The starting design is a nanobody (VHH) directed at an iron-containing alcohol dehydrogenase from Sulfolobus acidocaldarius. All structures and binding effects here are computed, not measured.

Target sequence: MEIKEHIINLPKHIYTGYGILDNFRNYLQTLNLPQPFLVITGPVIHQEIFSKRIEEHIKDFKYEVVIVNKSDLSEAEKVEDIARQKGIKTILGVGGGTVIDIAKFTAYKIDLSLIHI

Starting binder: QVQLQESGGGLVMTGGSLRLSCAVSGRTSSLAIMAWFRQAPGKEREFVSGMELYSGKTYSADSVKDRFTISRDKTKNTVYLQMNSLKPEDTAVYYCAASLTFNPQGLPKADRYKYWGQGTQVTVSS

Predicted structure:
């Protein structure tokens, strides 16, 4: 039995399942959002989800990864500075509360599209 | 705001071993990756080995992957490069580098690293 979760709710919760990651590359190609992406993730989600299940599927996209540990203003300003310095065109948030807070702040502050997984 | 200081360089005979250390200070919690580069006289800096700090995943240049090992002591904020079976062509200034972001395909590229140490000389004699 295979459980599939195909829901990506912007700006809402991301439901993840085995089948979602199998189609992730195609999903990004269909969206055709401008690159490069800034992938915002947390330490645990980076190790357990991004590195193991997502990275291979997006290796052909232009992206940078930043790890965030807490949801405060200094962390948000750091991420905003990185996004401006790297010429980021789309925010990709991978993770829960801390990640989504930073991703939404950054996307609103510099007027970028947001994908939340 | 991040400072890197290498140590452990020196003179060693062919076939010998040496361990380099990179002490990291300042706002270290935001670092995503650390790497070692080296530069021989008249050559460009080249990638030696790197580590994703949160996953522990490591990468090494083909020329050193069976001889050099990158490791980290998180409690001391120190990254190491263990160099075994040293050869004269390993002679270079070795640099520690760090970045707030990473992309796995970009790891070998020096221009993607924001913070650099001063370098430590390694000389391998015949």
């Amino acid at each position: 039995m295979e459980i599939k979760e195909h829901i990506i709710n912007l700006p809402k919760h991301i439901y993840t399942g085995y089948g979602i990651l199998d189609n992730f590359r195609n999903y990004l190609q269909t969206l055709n959002l401008p690159q490069p992406f800034l992938v915002i993730t947390g330490p645990v989600i980076h190790q357990e989800i991004f590195s193991k299940r997502i990275e291979e599927h997006i290796k052909d996209f232009k992206y940078e990864v930043v790890i965030v540990n807490k949801s405060d203003l200094s962390e948000a300003e750091k991420v905003e500075d990185i996004a401006r310095q790297k010429g980021i065109k789309t925010i990709l948030g991978v993770g829960g509360g801390t990640v989504i807070d930073i991703a939404k702040f950054t996307a609103y502050k510099i007027d970028l599209s947001l994908i939340h997984i | 705001q991040v400072q890197l200081q290498e140590s452990g360089g020196g003179l060693v005979m062919t076939g010998g071993s040496l361990r380099l250390s990179c002490a990291v200070s300042g706002r270290t919690s935001s670092l995503a990756i650390m790497a070692w580069f080296r530069q021989a006289p008249g050559k460009e800096r080249e990638f030696v080995s790197g580590m994703e700090l949160y996953s522990g995943k490591t990468y090494s240049a083909d020329s050193v992957k069976d001889r050099f090992t990158i490791s980290r002591d998180k409690t001391k904020n120190t990254v190491y490069l263990q160099m075994n079976s040293l050869k004269p062509e390993d002679t270079a200034v070795y640099y520690c580098a760090a970045s707030l972001t990473f992309n796995p395909q970009g790891l070998p590229k020096a221009d993607r690293y924001k913070y650099w140490g001063q370098g430590t000389q390694v000389t391998v004699s015949s």

Numbering is sequential along each chain, not by an antibody scheme. The binder's CDR3 lies along a target strand: F102 pairs backbones with target V65, N103 hydrogen-bonds to the backbone of target Y63, and T101 and R112 engage target E64. From CDR2, Y54 rests on target P43 and I67, while S30 in CDR1 reaches target K78. Each candidate edits the parent sequence, meaning the best binder so far, and is compared with it.

## Candidate 1

Q: Would S29D, P104R and Q105Y likely compromise the binder's hold on the target?

A: Unlikely; the hold is predicted to tighten. Where proline rested on target E55 and Y63, R104 forms a salt bridge with E55 and a hydrogen bond to target S51. Y105 lies against target E55 and K59, where glutamine made little contact, and D29 has no stable partner. Binder E52 loses both a hydrogen bond to target H46 and its unfavorable closeness to target E55. Better charge matching and packing plausibly help, though no edit is isolated. All three carry forward.

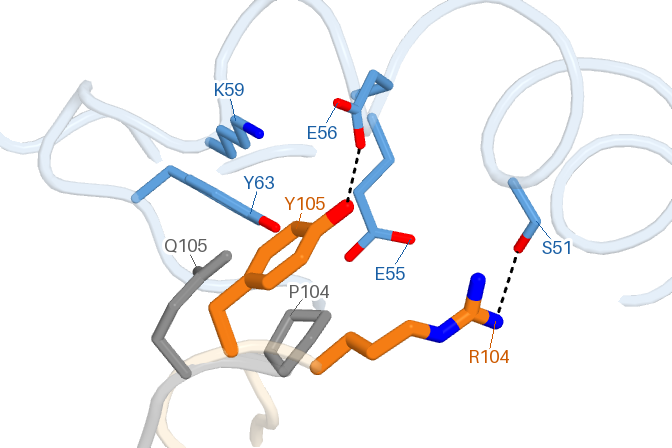
P104R and Q105Y near target S51, E55, K59 and Y63, with old side chains gray, new ones orange and target residues blue. In every panel, a dashed line is a polar contact in that particular model; the description keeps to bonds found in a majority of the models.

## Candidate 2

Q: What is the expected effect of L31V and A32F on binding?

A: They are expected to enhance it. Position 31 makes no lasting contact before or after. Unlike alanine, F32 covers target H46, V65 and I67, taking over from binder F102. The ring probably suits this largely nonpolar patch. Both edits join the parent sequence.

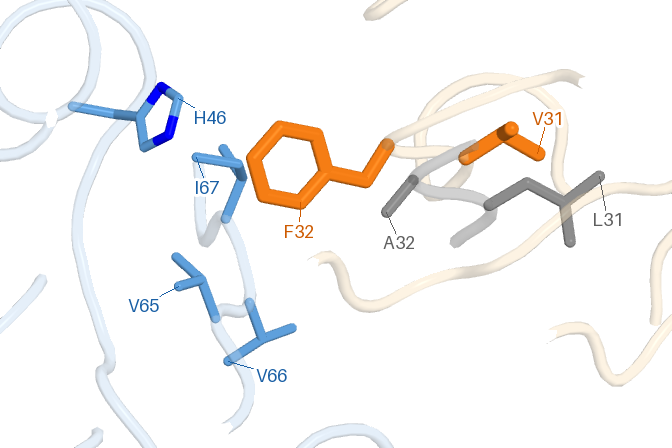
A32F and L31V near target H46, V65, V66 and I67.

## Candidate 3

Q: After L100I, does the binder attach better than before?

A: No, it is predicted to attach far less well. L100 rests against target I82, whereas the isoleucine version cannot be placed reliably on the target. Both residues are hydrophobic and equal in size, so branching nearer the backbone may be what disturbs the fit.

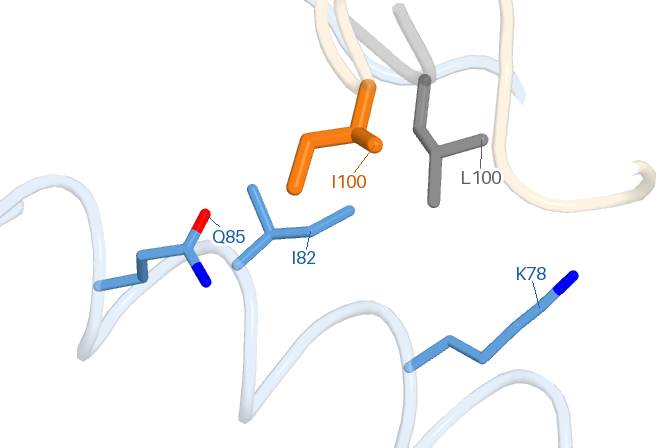
L100I near target K78, I82 and Q85.

## Candidate 4

Q: Would F32N, R104K and R112F likely loosen the binder's hold?

A: Yes, a looser hold is predicted. N32 only grazes the patch that phenylalanine covered. K104 still touches target E55 but lacks arginine's salt bridge and hydrogen bonds, and F112 gives up the salt bridge to target E64. Any of these losses could contribute.

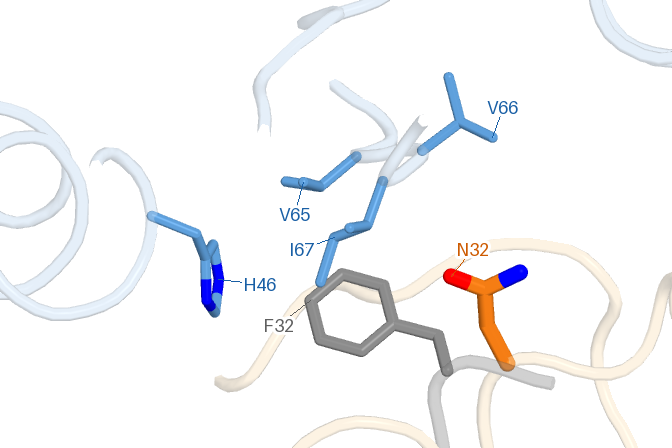
F32N near target H46, V65, V66 and I67.

## Candidate 5

Q: In brief, how is F32L expected to affect binding?

A: It is expected to diminish binding. Leucine contacts target V66 and I67 but misses H46 and V65, which the ring reached. Hydrophobicity alone seems insufficient without a broad, flat side chain.

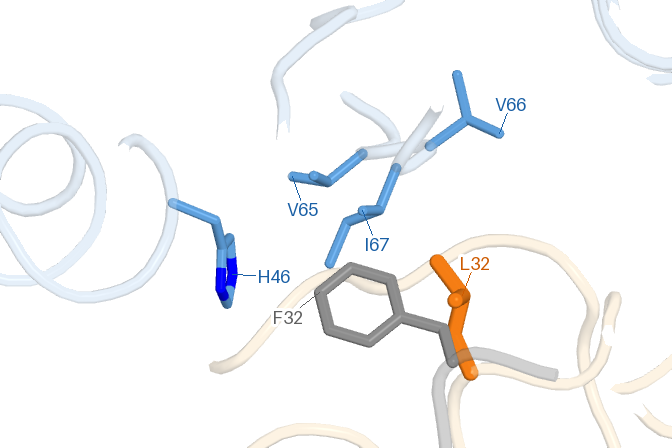
F32L near target H46, V65, V66 and I67.

## Candidate 6

Q: With S30D and R112Q, does the binder attach better?

A: No, predicted attachment is about as before. D30 turns serine's faint contact with target K78 into a salt bridge, but sits near the negative target E75. Q112 replaces the salt bridge to target E64 with a hydrogen bond, and binder Y54 loses target P43 and N69. Gains and losses may cancel; neither edit is kept.

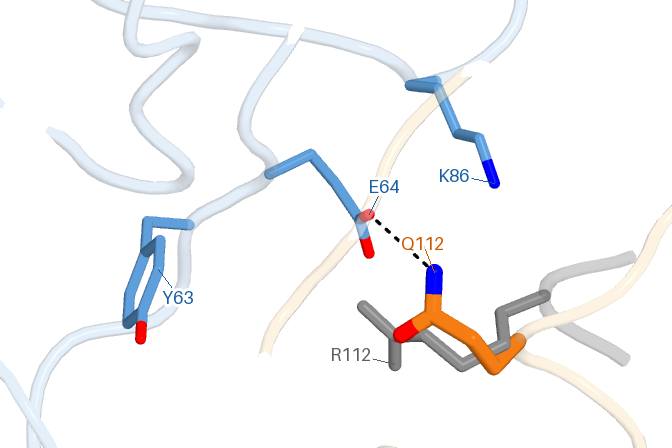
R112Q near target Y63, E64 and K86.

## Candidate 7

Q: Would Y105V likely compromise the hold?

A: Yes, and the predicted loss is large. Tyrosine spans target E55, E56 and K59, while valine finds no lasting contact. Binder T101 and N103 also lose contacts with target V65 and Y63, respectively, suggesting that the ring helps seat the neighboring stretch of CDR3.

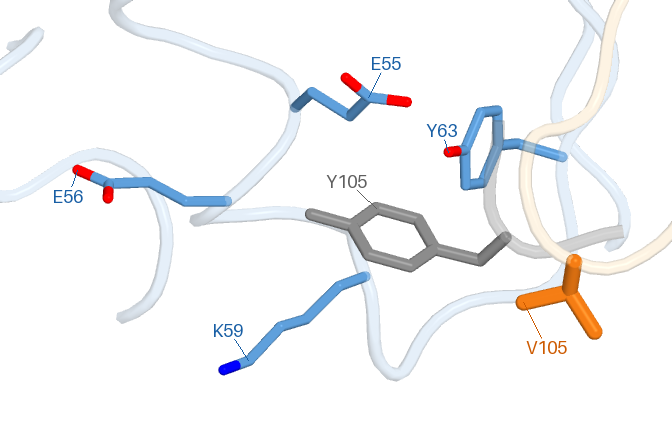
Y105V near target E55, E56, K59 and Y63.

## Candidate 8

Q: What effect on binding is expected from Y105N and K114Q?

A: They are expected to diminish it greatly. N105 trades tyrosine's broad packing for a hydrogen bond to the backbone of target K59. Q114 hydrogen-bonds to target Q85, where lysine packed, and binder N103 and R104 lose contacts. The new polar bonds apparently cannot replace the lost packing.

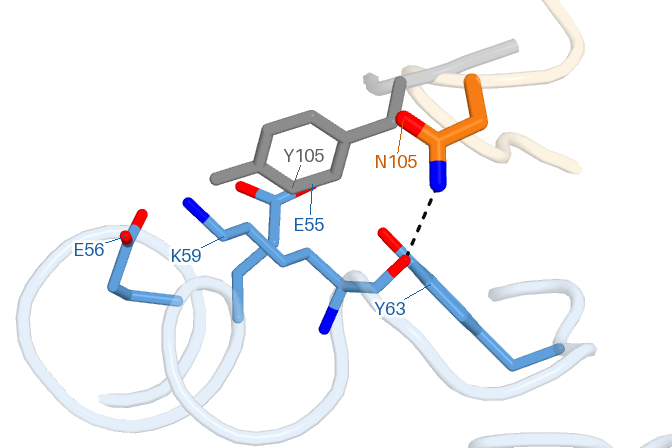
Y105N near target E55, E56, K59 and Y63.

## Candidate 9

Q: Does the binder attach better after F32P, F102H and K114H?

A: No, it is modelled as attaching less well. P32 abandons the nonpolar patch, and position 114 shifts from target Q85 to K86. H102 keeps the bond to target V65, which uses only backbone atoms. Losing the ring at 32 is a plausible cause, though the other edits may contribute.

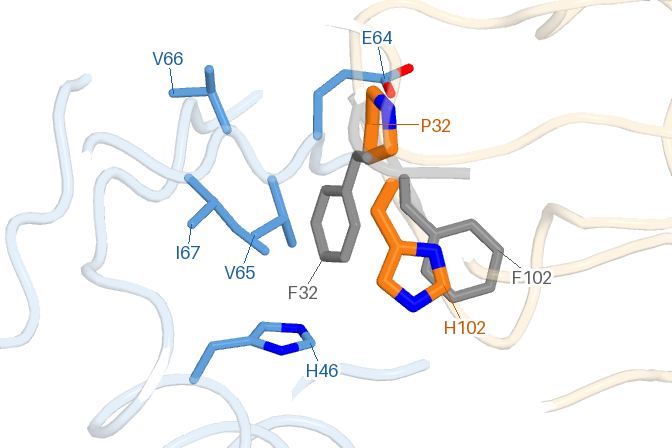
F102H and F32P near target H46, E64, V65 and I67.

## Candidate 10

Q: Is R112Y likely to weaken the hold?

A: Yes, a much weaker hold is predicted. Arginine forms a salt bridge with target E64; with tyrosine, no dependable binding arrangement emerges. A bulky, rigid ring may fit poorly where a flexible polar chain reached the acid.

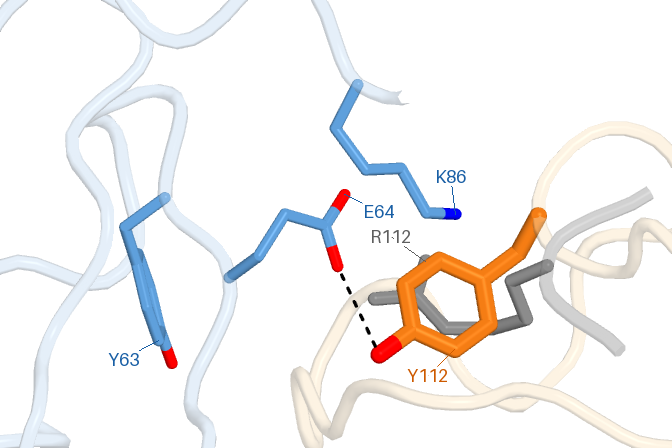
R112Y near target Y63, E64 and K86.

## Candidate 11

Q: What is Y105K expected to do to binding?

A: It is expected to reduce binding. Despite the nearby target acids E55 and E56, lysine only hydrogen-bonds to the backbone of target K59. Tyrosine's packing disappears, and binder T101 and N103 again lose contacts. This site seems to reward a ring more than a positive charge.

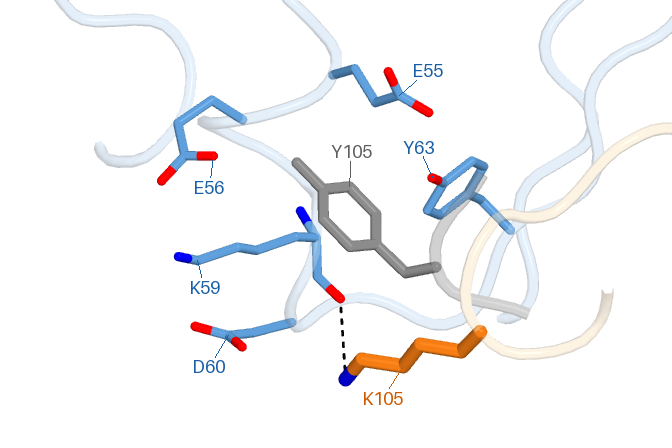
Y105K near target E55, E56, K59 and D60.

## Candidate 12

Q: After S55N, N103D and R104P, is attachment any better?

A: No, it is predicted to be worse. The binder sits differently: N55 loses serine's contact with target Q47, D103 meets target I67 instead of Y63, and P104 keeps none of arginine's bonds to target S51 and E55. With the whole pose changed, the cause is hard to assign.

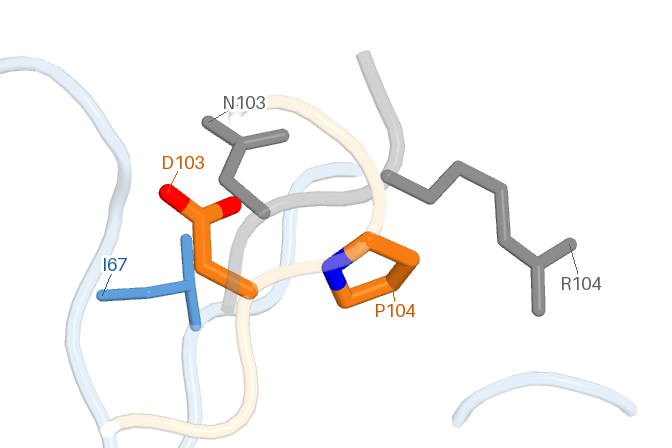
N103D and R104P near target I67, with the parent overlaid on the candidate's pose.

## Candidate 13

Q: Would F32P, Y54F and N103L likely compromise the hold?

A: Yes, severely, according to the prediction. No trustworthy pose is available, so new contacts cannot explain this. The edits remove the ring covering target H46, V65 and I67, the hydroxyl of a tyrosine bonded to target N69, and the amide beside target Y63.

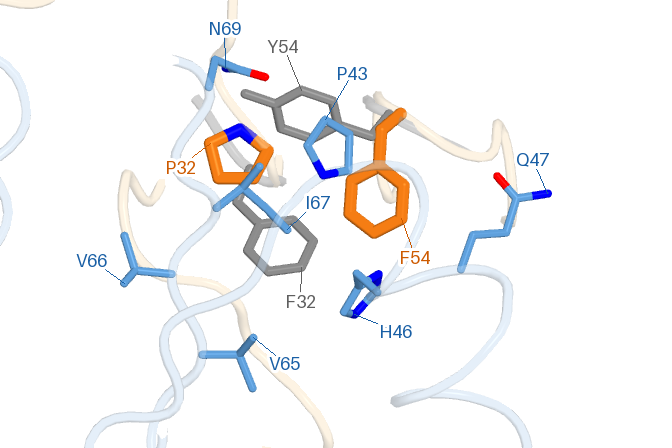
Y54F and F32P, overlaid on the parent's pose, near target P43, H46, V65, I67 and N69.

## Candidate 14

Q: What is the expected effect of R104P and R112Q?

A: Binding is expected to fall sharply. P104 leans on target Y63 and forfeits arginine's bonds to target S51 and E55, while binder N103 loses contacts with Y63. Q112 holds target E64 by a hydrogen bond in place of a salt bridge. Since R112Q was tolerated alongside S30D, proline is the likelier cause.

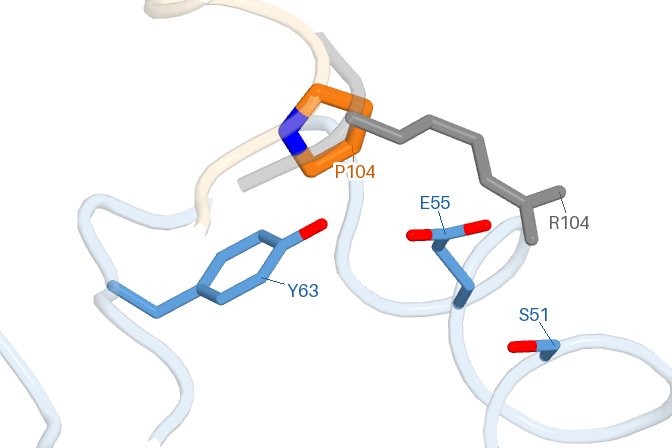
R104P near target S51, E55 and Y63.

## Candidate 15

Q: Does G106R make the binder attach better than before?

A: Yes, it is predicted to attach better. Glycine has no stable contact, and arginine only brushes target D60, F61 and K62, while binder T101 gains contact with target K86. These changes explain little, although attraction to D60 or a less flexible loop might help. G106R carries forward.

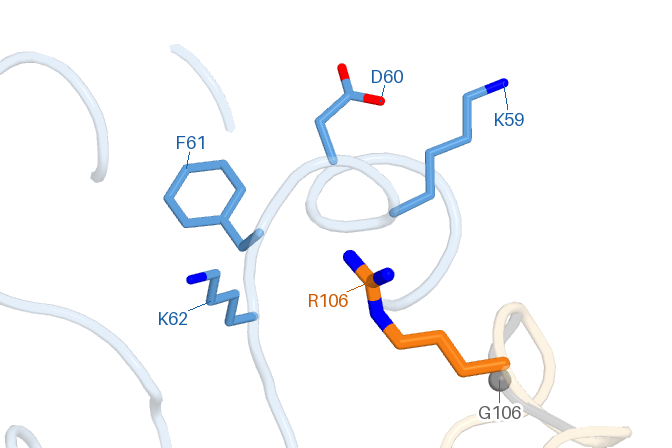
G106R near target K59, D60, F61 and K62.

## Candidate 16

Q: Would E52T and R104N likely loosen the hold?

A: Yes, the predicted hold is far looser. In the parent sequence, E52 hydrogen-bonds to target Q47 and R104 forms a salt bridge with target E55. The shorter replacements may reach neither partner, but the candidate's placement is too uncertain to tell.

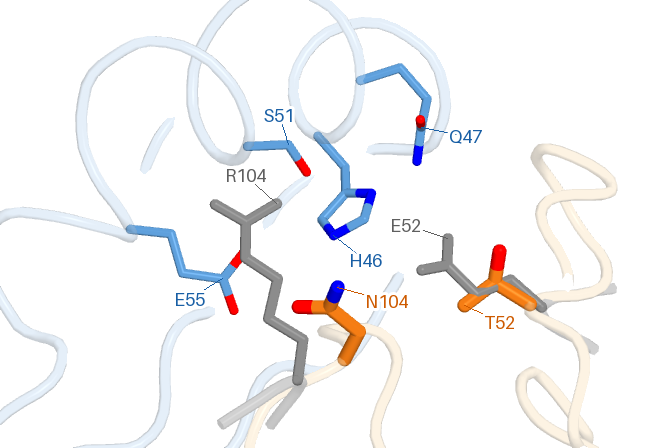
R104N and E52T, overlaid on the parent's pose, near target H46, Q47, S51 and E55.

## Candidate 17

Q: How is R112Q alone expected to affect binding?

A: It is expected to enhance binding. The salt bridge to target E64 becomes a hydrogen bond, so a neutral polar partner appears sufficient, though that swap does not itself explain a gain. Earlier candidates with R112Q carried other edits and lacked R106, which may account for their different outcomes. R112Q joins the parent sequence.

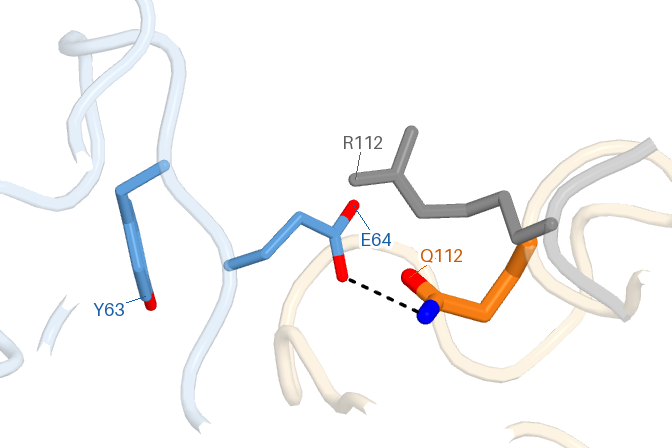
R112Q near target Y63 and E64.

## Candidate 18

Q: After K109D, Q112L and K114Q, does the binder attach better?

A: No, it is predicted to attach less well. Position 109 has no stable contact either way. L112 gains a backbone hydrogen bond with target K86 but only rests against target E64. Q114 keeps a hydrogen bond to target Q85, and binder Y54 gains contacts with target H46 and Q47. A nonpolar chain against E64, or the loss of positive charge, may outweigh the gains.

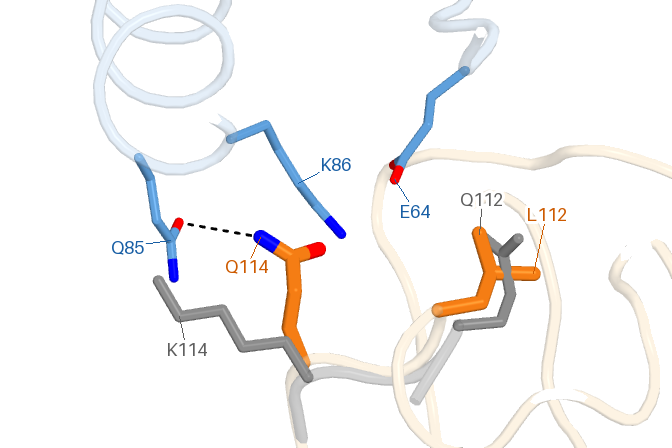
K114Q and Q112L near target E64, Q85 and K86.

## What the predictions favor

Candidate 17 is the best overall, with predicted binding far better than the starting design's. It carries S29D, L31V, A32F, P104R, Q105Y, G106R and R112Q.

Final binder: QVQLQESGGGLVMTGGSLRLSCAVSGRTDSVFIMAWFRQAPGKEREFVSGMELYSGKTYSADSVKDRFTISRDKTKNTVYLQMNSLKPEDTAVYYCAASLTFNRYRLPKADQYKYWGQGTQVTVSS

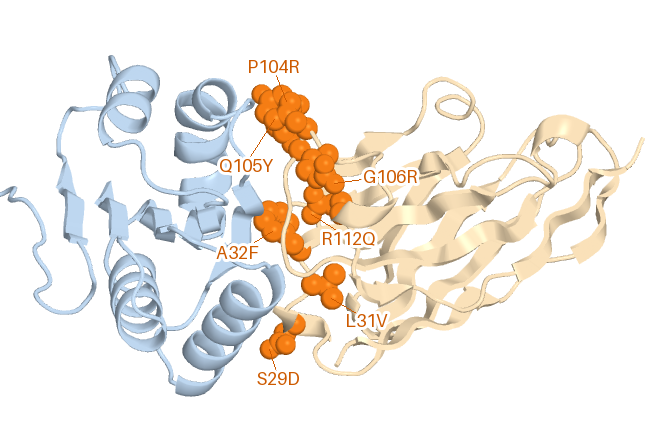
The final complex, with the target pale blue, the binder pale orange and side chains that differ from the start as orange spheres.

The predictions favor a CDR3 that follows the target's Y63 to V65 strand, hydrogen-bonded through binder T101, N103 and the backbone of F102. Aromatic rings flank this core: binder F32 on target H46 and V65 to I67, and binder Y105 on target E55 and K59. Elsewhere in the binder, they favor leucine at 100, arginine at 104 facing target E55, arginine over glycine at 106, and a flexible hydrogen-bond donor such as glutamine at 112 beside target E64.

They disfavor nonaromatic replacements at binder positions 32 and 105, isoleucine at 100 and tyrosine at 112. Replacing N103 or R104, or making 112 nonpolar, also looks risky, although those changes appear only alongside other edits.